Binder variants against NADH-quinone oxidoreductase subunit E

The target was NADH-quinone oxidoreductase subunit E from Acidithiobacillaceae.

Target sequence: MSSPTSIVDLNDASLLARLRDLVAASPVPEAAISEVLQVLQKARGYIDGEALRLAASLTGLSPVKVEELCTFYSLVLREPVGTHVLRICDSIACHMAGAQDILTQARQHSGVDLGEVSRSGKLTVIPHVCIGLCDRAPALMVDDQALGPVDTQTLTRLLAQLEADIWKPS

Starting binder sequence: SNVFERFRRLAPFQFYMDMREGKDEFLDFFRRGDYSRERFERLMDKFFDRFRRHHPGVSDDDIREMRELFGRFYERLLRRNQ

All structures and binding effects described here came from computation rather than measurement.

The first design made the edits S1A/M19H in the binder. S1, in a loop, had no steady contact, while M19 in helix 2 rested against target C130. The pair was predicted to bind far worse than the start, and no reliable pose emerged. A rigid, polar histidine may fit poorly where flexible methionine sat, although the edits were not separated. The start remained the working design.

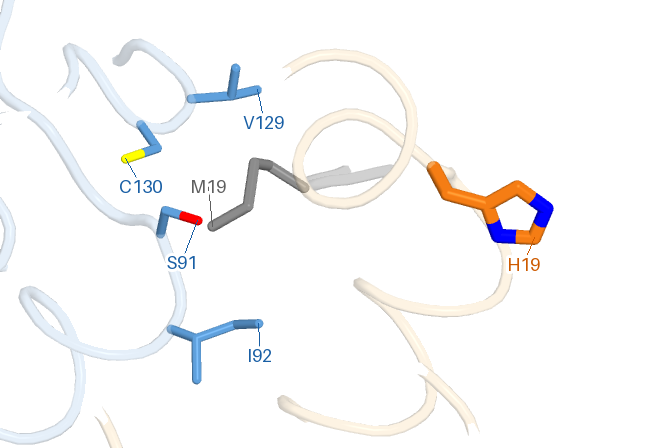
M19H overlaid on the earlier pose, with the old side chain gray, the new one orange, and target S91, I92, V129 and C130 blue. In every panel, a dashed line is a polar contact in that particular model; only those that persist from model to model count as bonds in the text.

In Y16F/L69F/G71D, binder Y16 had touched target F72, Y73 and V129 and hydrogen-bonded to the backbone of target F72 and S74. In helix 4, L69 lay against target C134 and D135, and G71 had no steady partner. Binding was predicted to weaken greatly, with no dependable pose. Losing the tyrosine hydroxyl or crowding position 69 could have contributed.

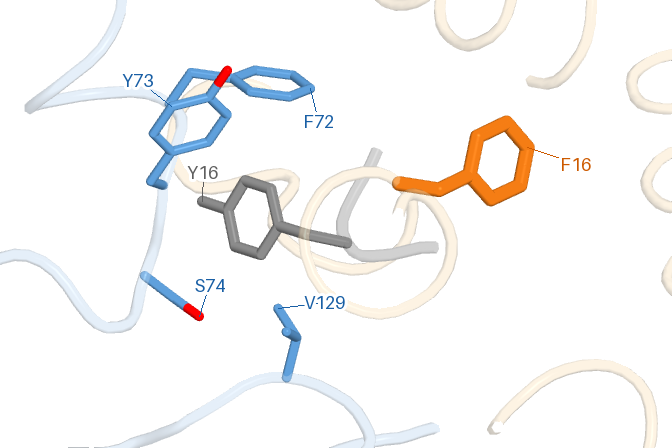
Y16F beside target F72, Y73, S74 and V129.

M19A/F30L shrank two binder side chains, M19 on target C130 and F30 on target H95 and M96. This design was predicted to bind much worse and could not be placed with confidence. Both edits removed nonpolar surface, probably loosening the fit.

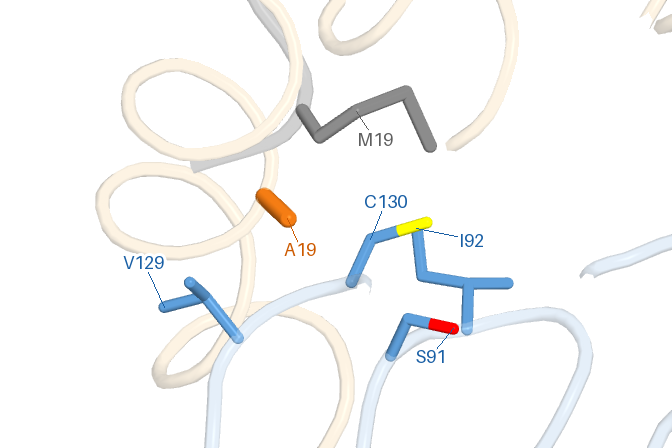
M19A near target S91, I92, V129 and C130.

M19Y/F47I/F73Y spanned three binder helices. M19 had met target C130, F47 target I92, and F73 target A93, M96, A97 and A137. The edits were predicted to weaken binding sharply. Without a trustworthy pose, the loss could not be traced to any one of them.

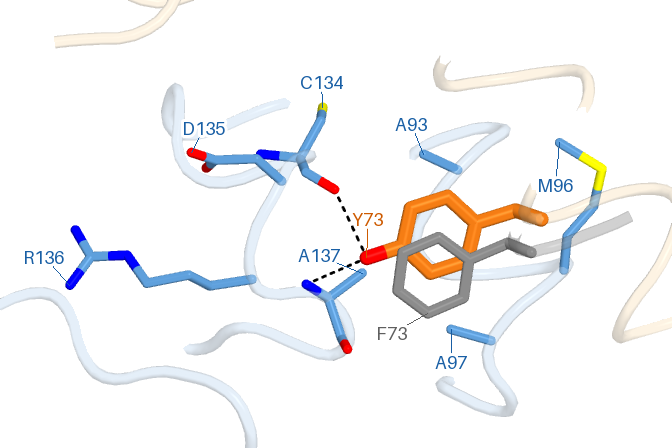
F73Y among target A93, M96, A97, C134, D135, R136 and A137.

G22L added a side chain in helix 2, where glycine had only grazed target I92. On its own, it was predicted to bind far worse. The pose was uncertain, but a likely explanation is that this spot had no room for leucine.

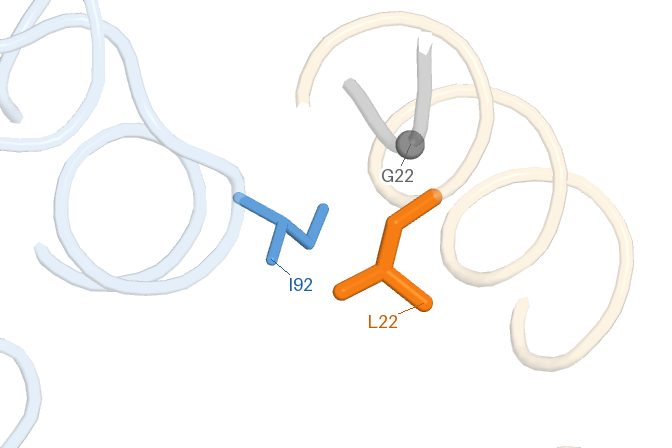
G22L next to target I92.

F40D/F70I/F73Y replaced three binder phenylalanines: F40 on target M96, F70 on target I92 and A93, and F73 on the patch around target A97. Much weaker binding was predicted, with no convincing pose. Putting charged aspartate against methionine was one plausible cost among several.

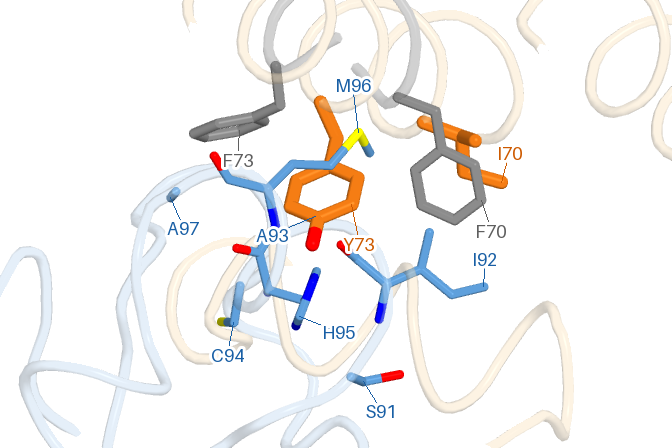
F73Y and F70I overlaid on the earlier pose, with target S91 through A97.

L69I, also made on the starting binder, exchanged the leucine against target C134 and D135 for its isomer. It was predicted to bind far better and became the working design. I69 kept both partners, while binder F73 lost its contact with target A93. Isoleucine branches closer to the backbone and may fit this target loop more snugly, but the contacts did not explain so large a gain.

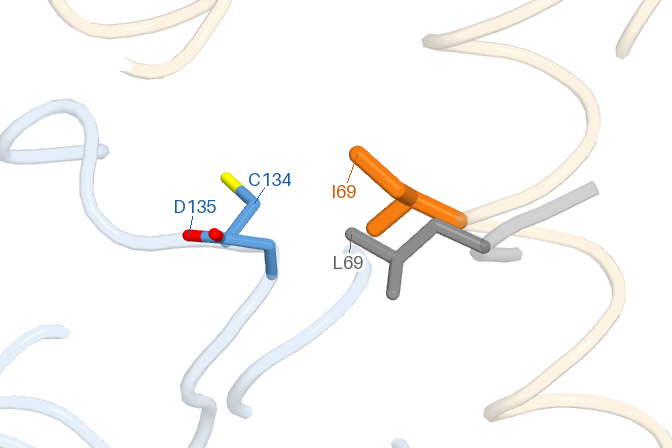
L69I against target C134 and D135.

K23H replaced a helix 2 lysine that touched target D90 and S91 and formed a salt bridge with the aspartate. Predicted binding was about the same, so the working design kept K23. H23 touched target D90 and hydrogen-bonded to its backbone. Elsewhere, binder F30 reached target I92 and binder Y74 reached target M96, while binder L27 left target H95. The new contacts may have offset the lost salt bridge.

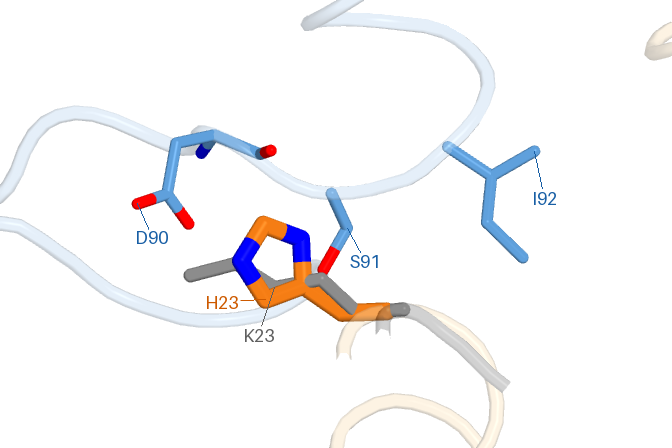
K23H near target D90, S91 and I92.

In E5T/F73D, E5 in helix 1 had shared a backbone hydrogen bond with target G132, and binder F73 had covered target M96, A97, D135 and A137. The pair was predicted to weaken binding and was dropped. T5 still bonded to the backbone of target G132, D73 touched target A93 and M96, and binder R76 gained a bond to the backbone of target A137. Burying a charge on a nonpolar patch may have outweighed that addition.

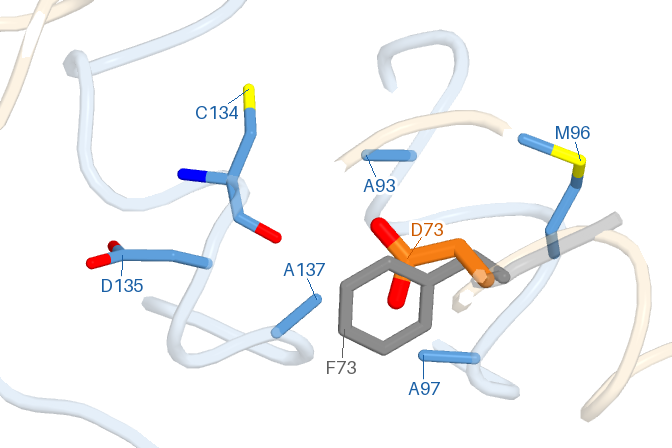
F73D among target A93, M96, A97, C134, D135 and A137.

R20A/F30V/F47W altered binder R20 on target F72, F30 on target H95 and M96, and F47 on target I92. The design was predicted to bind much worse, and its placement was unresolved. Two smaller side chains may have left gaps while tryptophan crowded its neighbours.

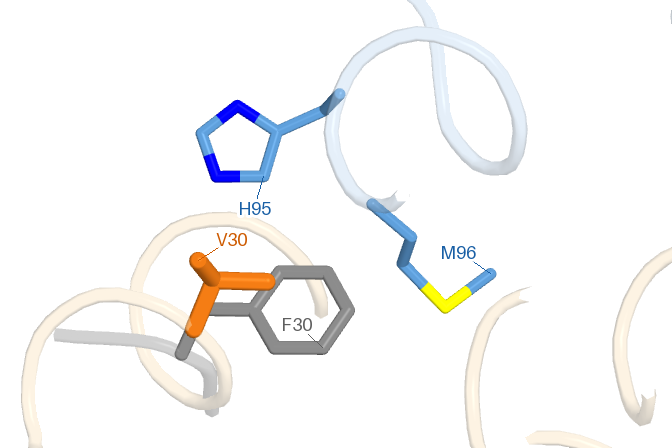
F30V overlaid on the earlier pose, beside target H95 and M96.

F15L/Y16F changed adjacent helix 2 residues. F15 had leaned on target C130, and Y16 had hydrogen-bonded to the backbone of target F72 and Y73. Together the edits were predicted to weaken binding greatly, leaving no reliable pose. Less cover over the cysteine, the missing hydroxyl, or both could have been responsible.

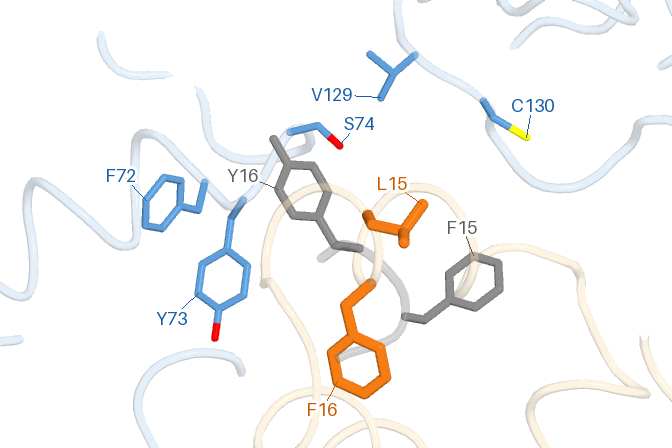
Y16F and F15L with target F72, Y73, S74, V129 and C130.

F4S/K23R edited binder F4, which lay on target G132 and C134, and K23, the salt-bridge partner of target D90. Far worse binding was predicted, and no pose was credible. Because arginine kept the positive charge, losing the phenyl ring seemed the likelier cause, though neither edit was tested alone.

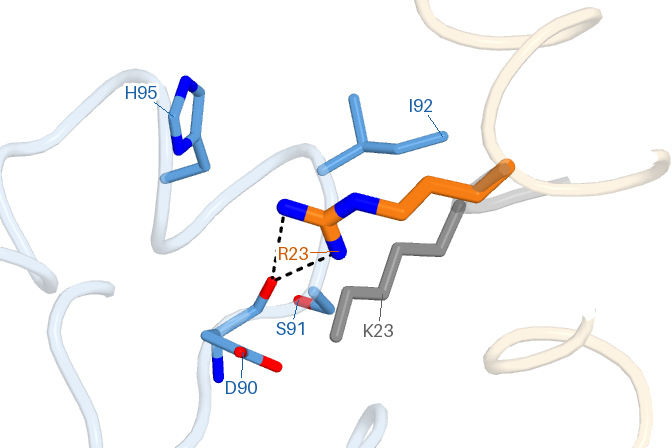
K23R near target D90, S91, I92 and H95.

F4M/Y74W changed the same helix 1 phenylalanine along with binder Y74, which only brushed target M96. This design was predicted to bind much worse and had no clear pose. Methionine may have been a poor substitute for a flat ring, or tryptophan may have been too bulky.

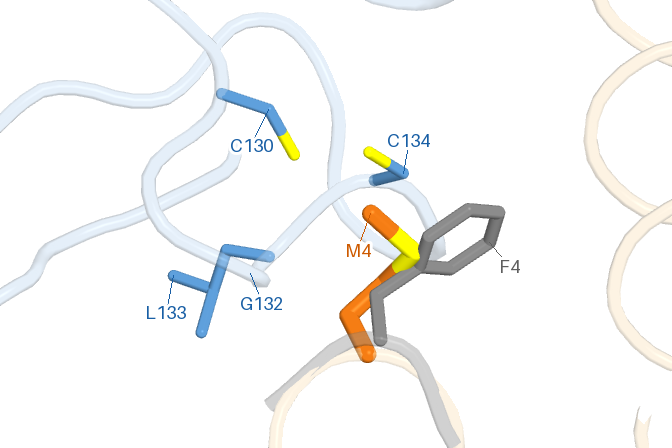
F4M overlaid on the earlier pose, with target C130, G132, L133 and C134.

G22L/I69R enlarged binder G22, close to target I92, and put a charge in place of I69, which sat on target C134 and D135. Binding was predicted to weaken severely, with no settled pose. G22L had already produced a large predicted loss alone, so this said little about arginine.

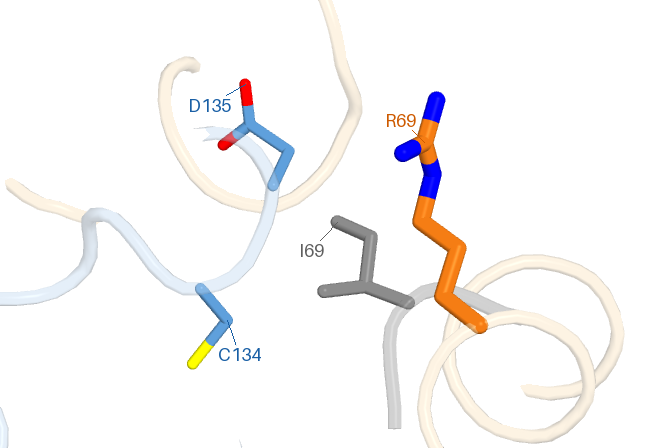
I69R against target C134 and D135.

Y16N/F73N turned two binder aromatics into small amides. Y16 had contacted target F72, Y73 and V129, and F73 had contacted target M96, A97, D135 and A137. The pair was predicted to strengthen binding and joined I69 in the working design. N16 kept only target V129, while N73 touched target A93 and M96 and hydrogen-bonded to the backbone of target C134. Binder K23 and R76 gained bonds to the target backbone at D90 and A137, respectively. These polar contacts may have more than repaid the lost rings, though neither edit could be credited alone.

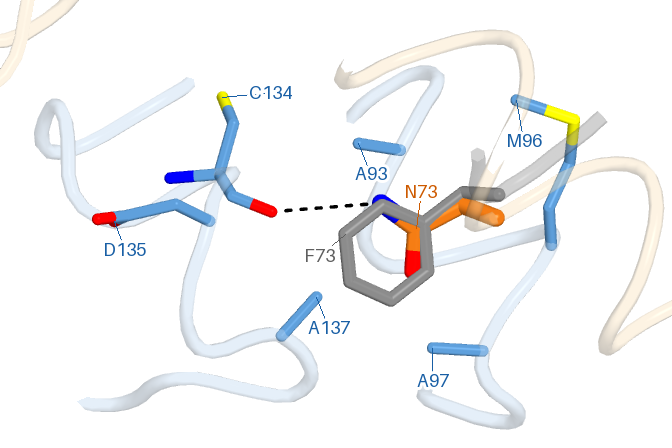
F73N among target A93, M96, A97, C134, D135 and A137.

M19Q swapped the binder methionine on target C130 for a polar side chain of similar length. It was predicted to bind worse, so M19 stayed. Q19 still touched the cysteine, and binder L27 regained target H95, so the contacts alone did not explain the loss. The site probably preferred a nonpolar partner.

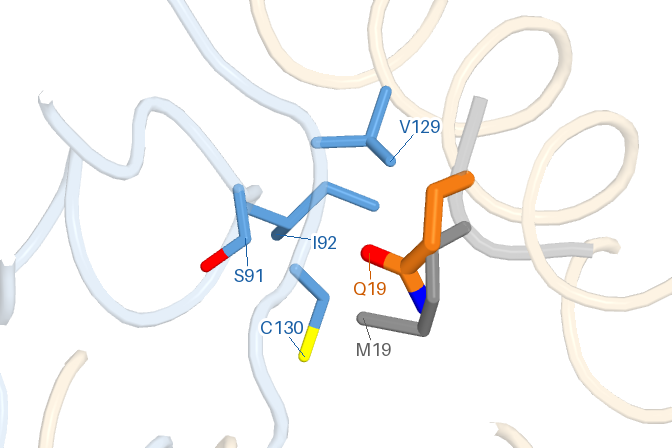
M19Q near target S91, I92, V129 and C130.

In F4S/R20V/R80K, binder F4 had rested on target G132 and C134. R20 had touched target V129 and hydrogen-bonded to target S74, while R80 had touched target A97 and bonded to the backbone of target M96. The edits were predicted to weaken binding greatly and were not kept. No firm pose emerged, but losing the ring and both arginines' hydrogen bonds was a plausible cause.

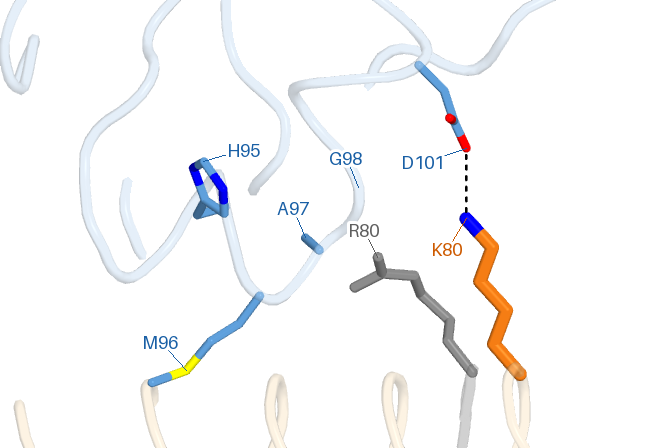
R80K beside target H95, M96, A97, G98 and D101.

F13I/K23Y/N73M replaced binder F13 on target Y73, K23 on target D90, and N73 on target A93, M96 and C134. This design was predicted to bind better and became the working design. I13 touched target S34 as well as Y73. Y23 gave up the salt bridge, lay across target S91, I92 and H95, and hydrogen-bonded to that histidine. M73 kept target A93 and M96 without the backbone bond, and binder N16 gained contact with target Y73 and a bond to the backbone of target S74. Broader packing may explain the gain, but each edit's share was unknown.

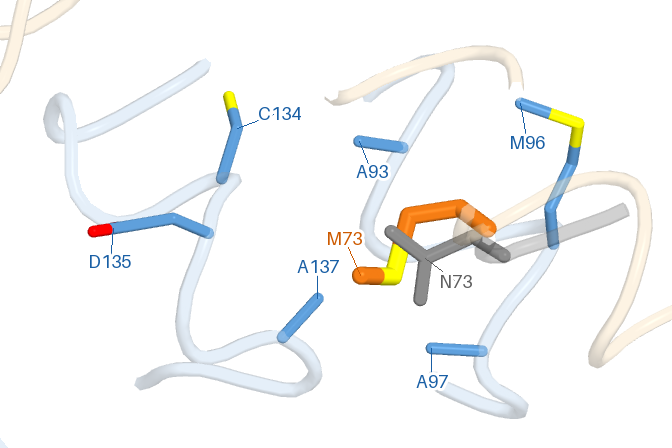
N73M among target A93, M96, A97, C134, D135 and A137.

The best design overall carried F13I/Y16N/K23Y/L69I/F73M and was predicted to bind far better than the start, with a confidently modelled interface.

Final binder sequence: SNVFERFRRLAPIQFNMDMREGYDEFLDFFRRGDYSRERFERLMDKFFDRFRRHHPGVSDDDIREMREIFGRMYERLLRRNQ

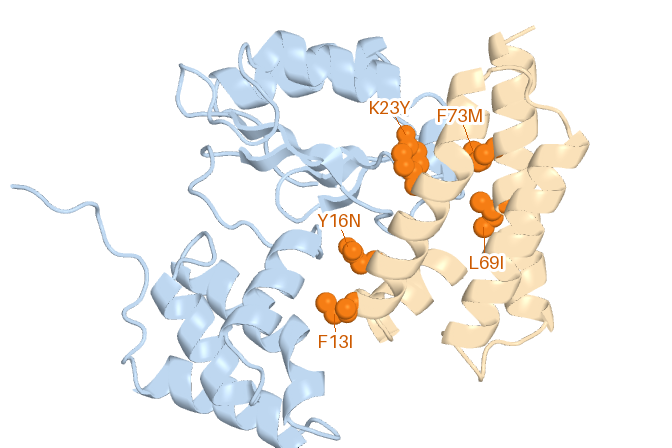
The whole final complex, with the target pale blue, the binder pale orange, and side chains that differ from the start as orange spheres.

The predictions favored a binder that covered two target regions with nonpolar side chains. Binder F4, F15, M19 and I69 lined the target loop from V129 to D135, while binder F26, F30, F40, F47, F70 and M73 covered target I92, A93, H95 and M96. Single edits supported isoleucine over leucine at 69, methionine over glutamine at 19, and glycine over leucine at 22. Evidence for keeping the phenylalanines came only from their contacts and from combined edits. Around this core, binder R8, N16, R20, R76 and R80 supplied hydrogen bonds to the target backbone.

The favored combination also had isoleucine at binder position 13 and tyrosine at 23, where a salt bridge appeared dispensable, and position 73 accepted uncharged asparagine or methionine. The predictions argued against bulk at 22 and polarity at 19 and, less certainly, against aspartate at 40 or 73 and removing the rings at 4, 15 or 30.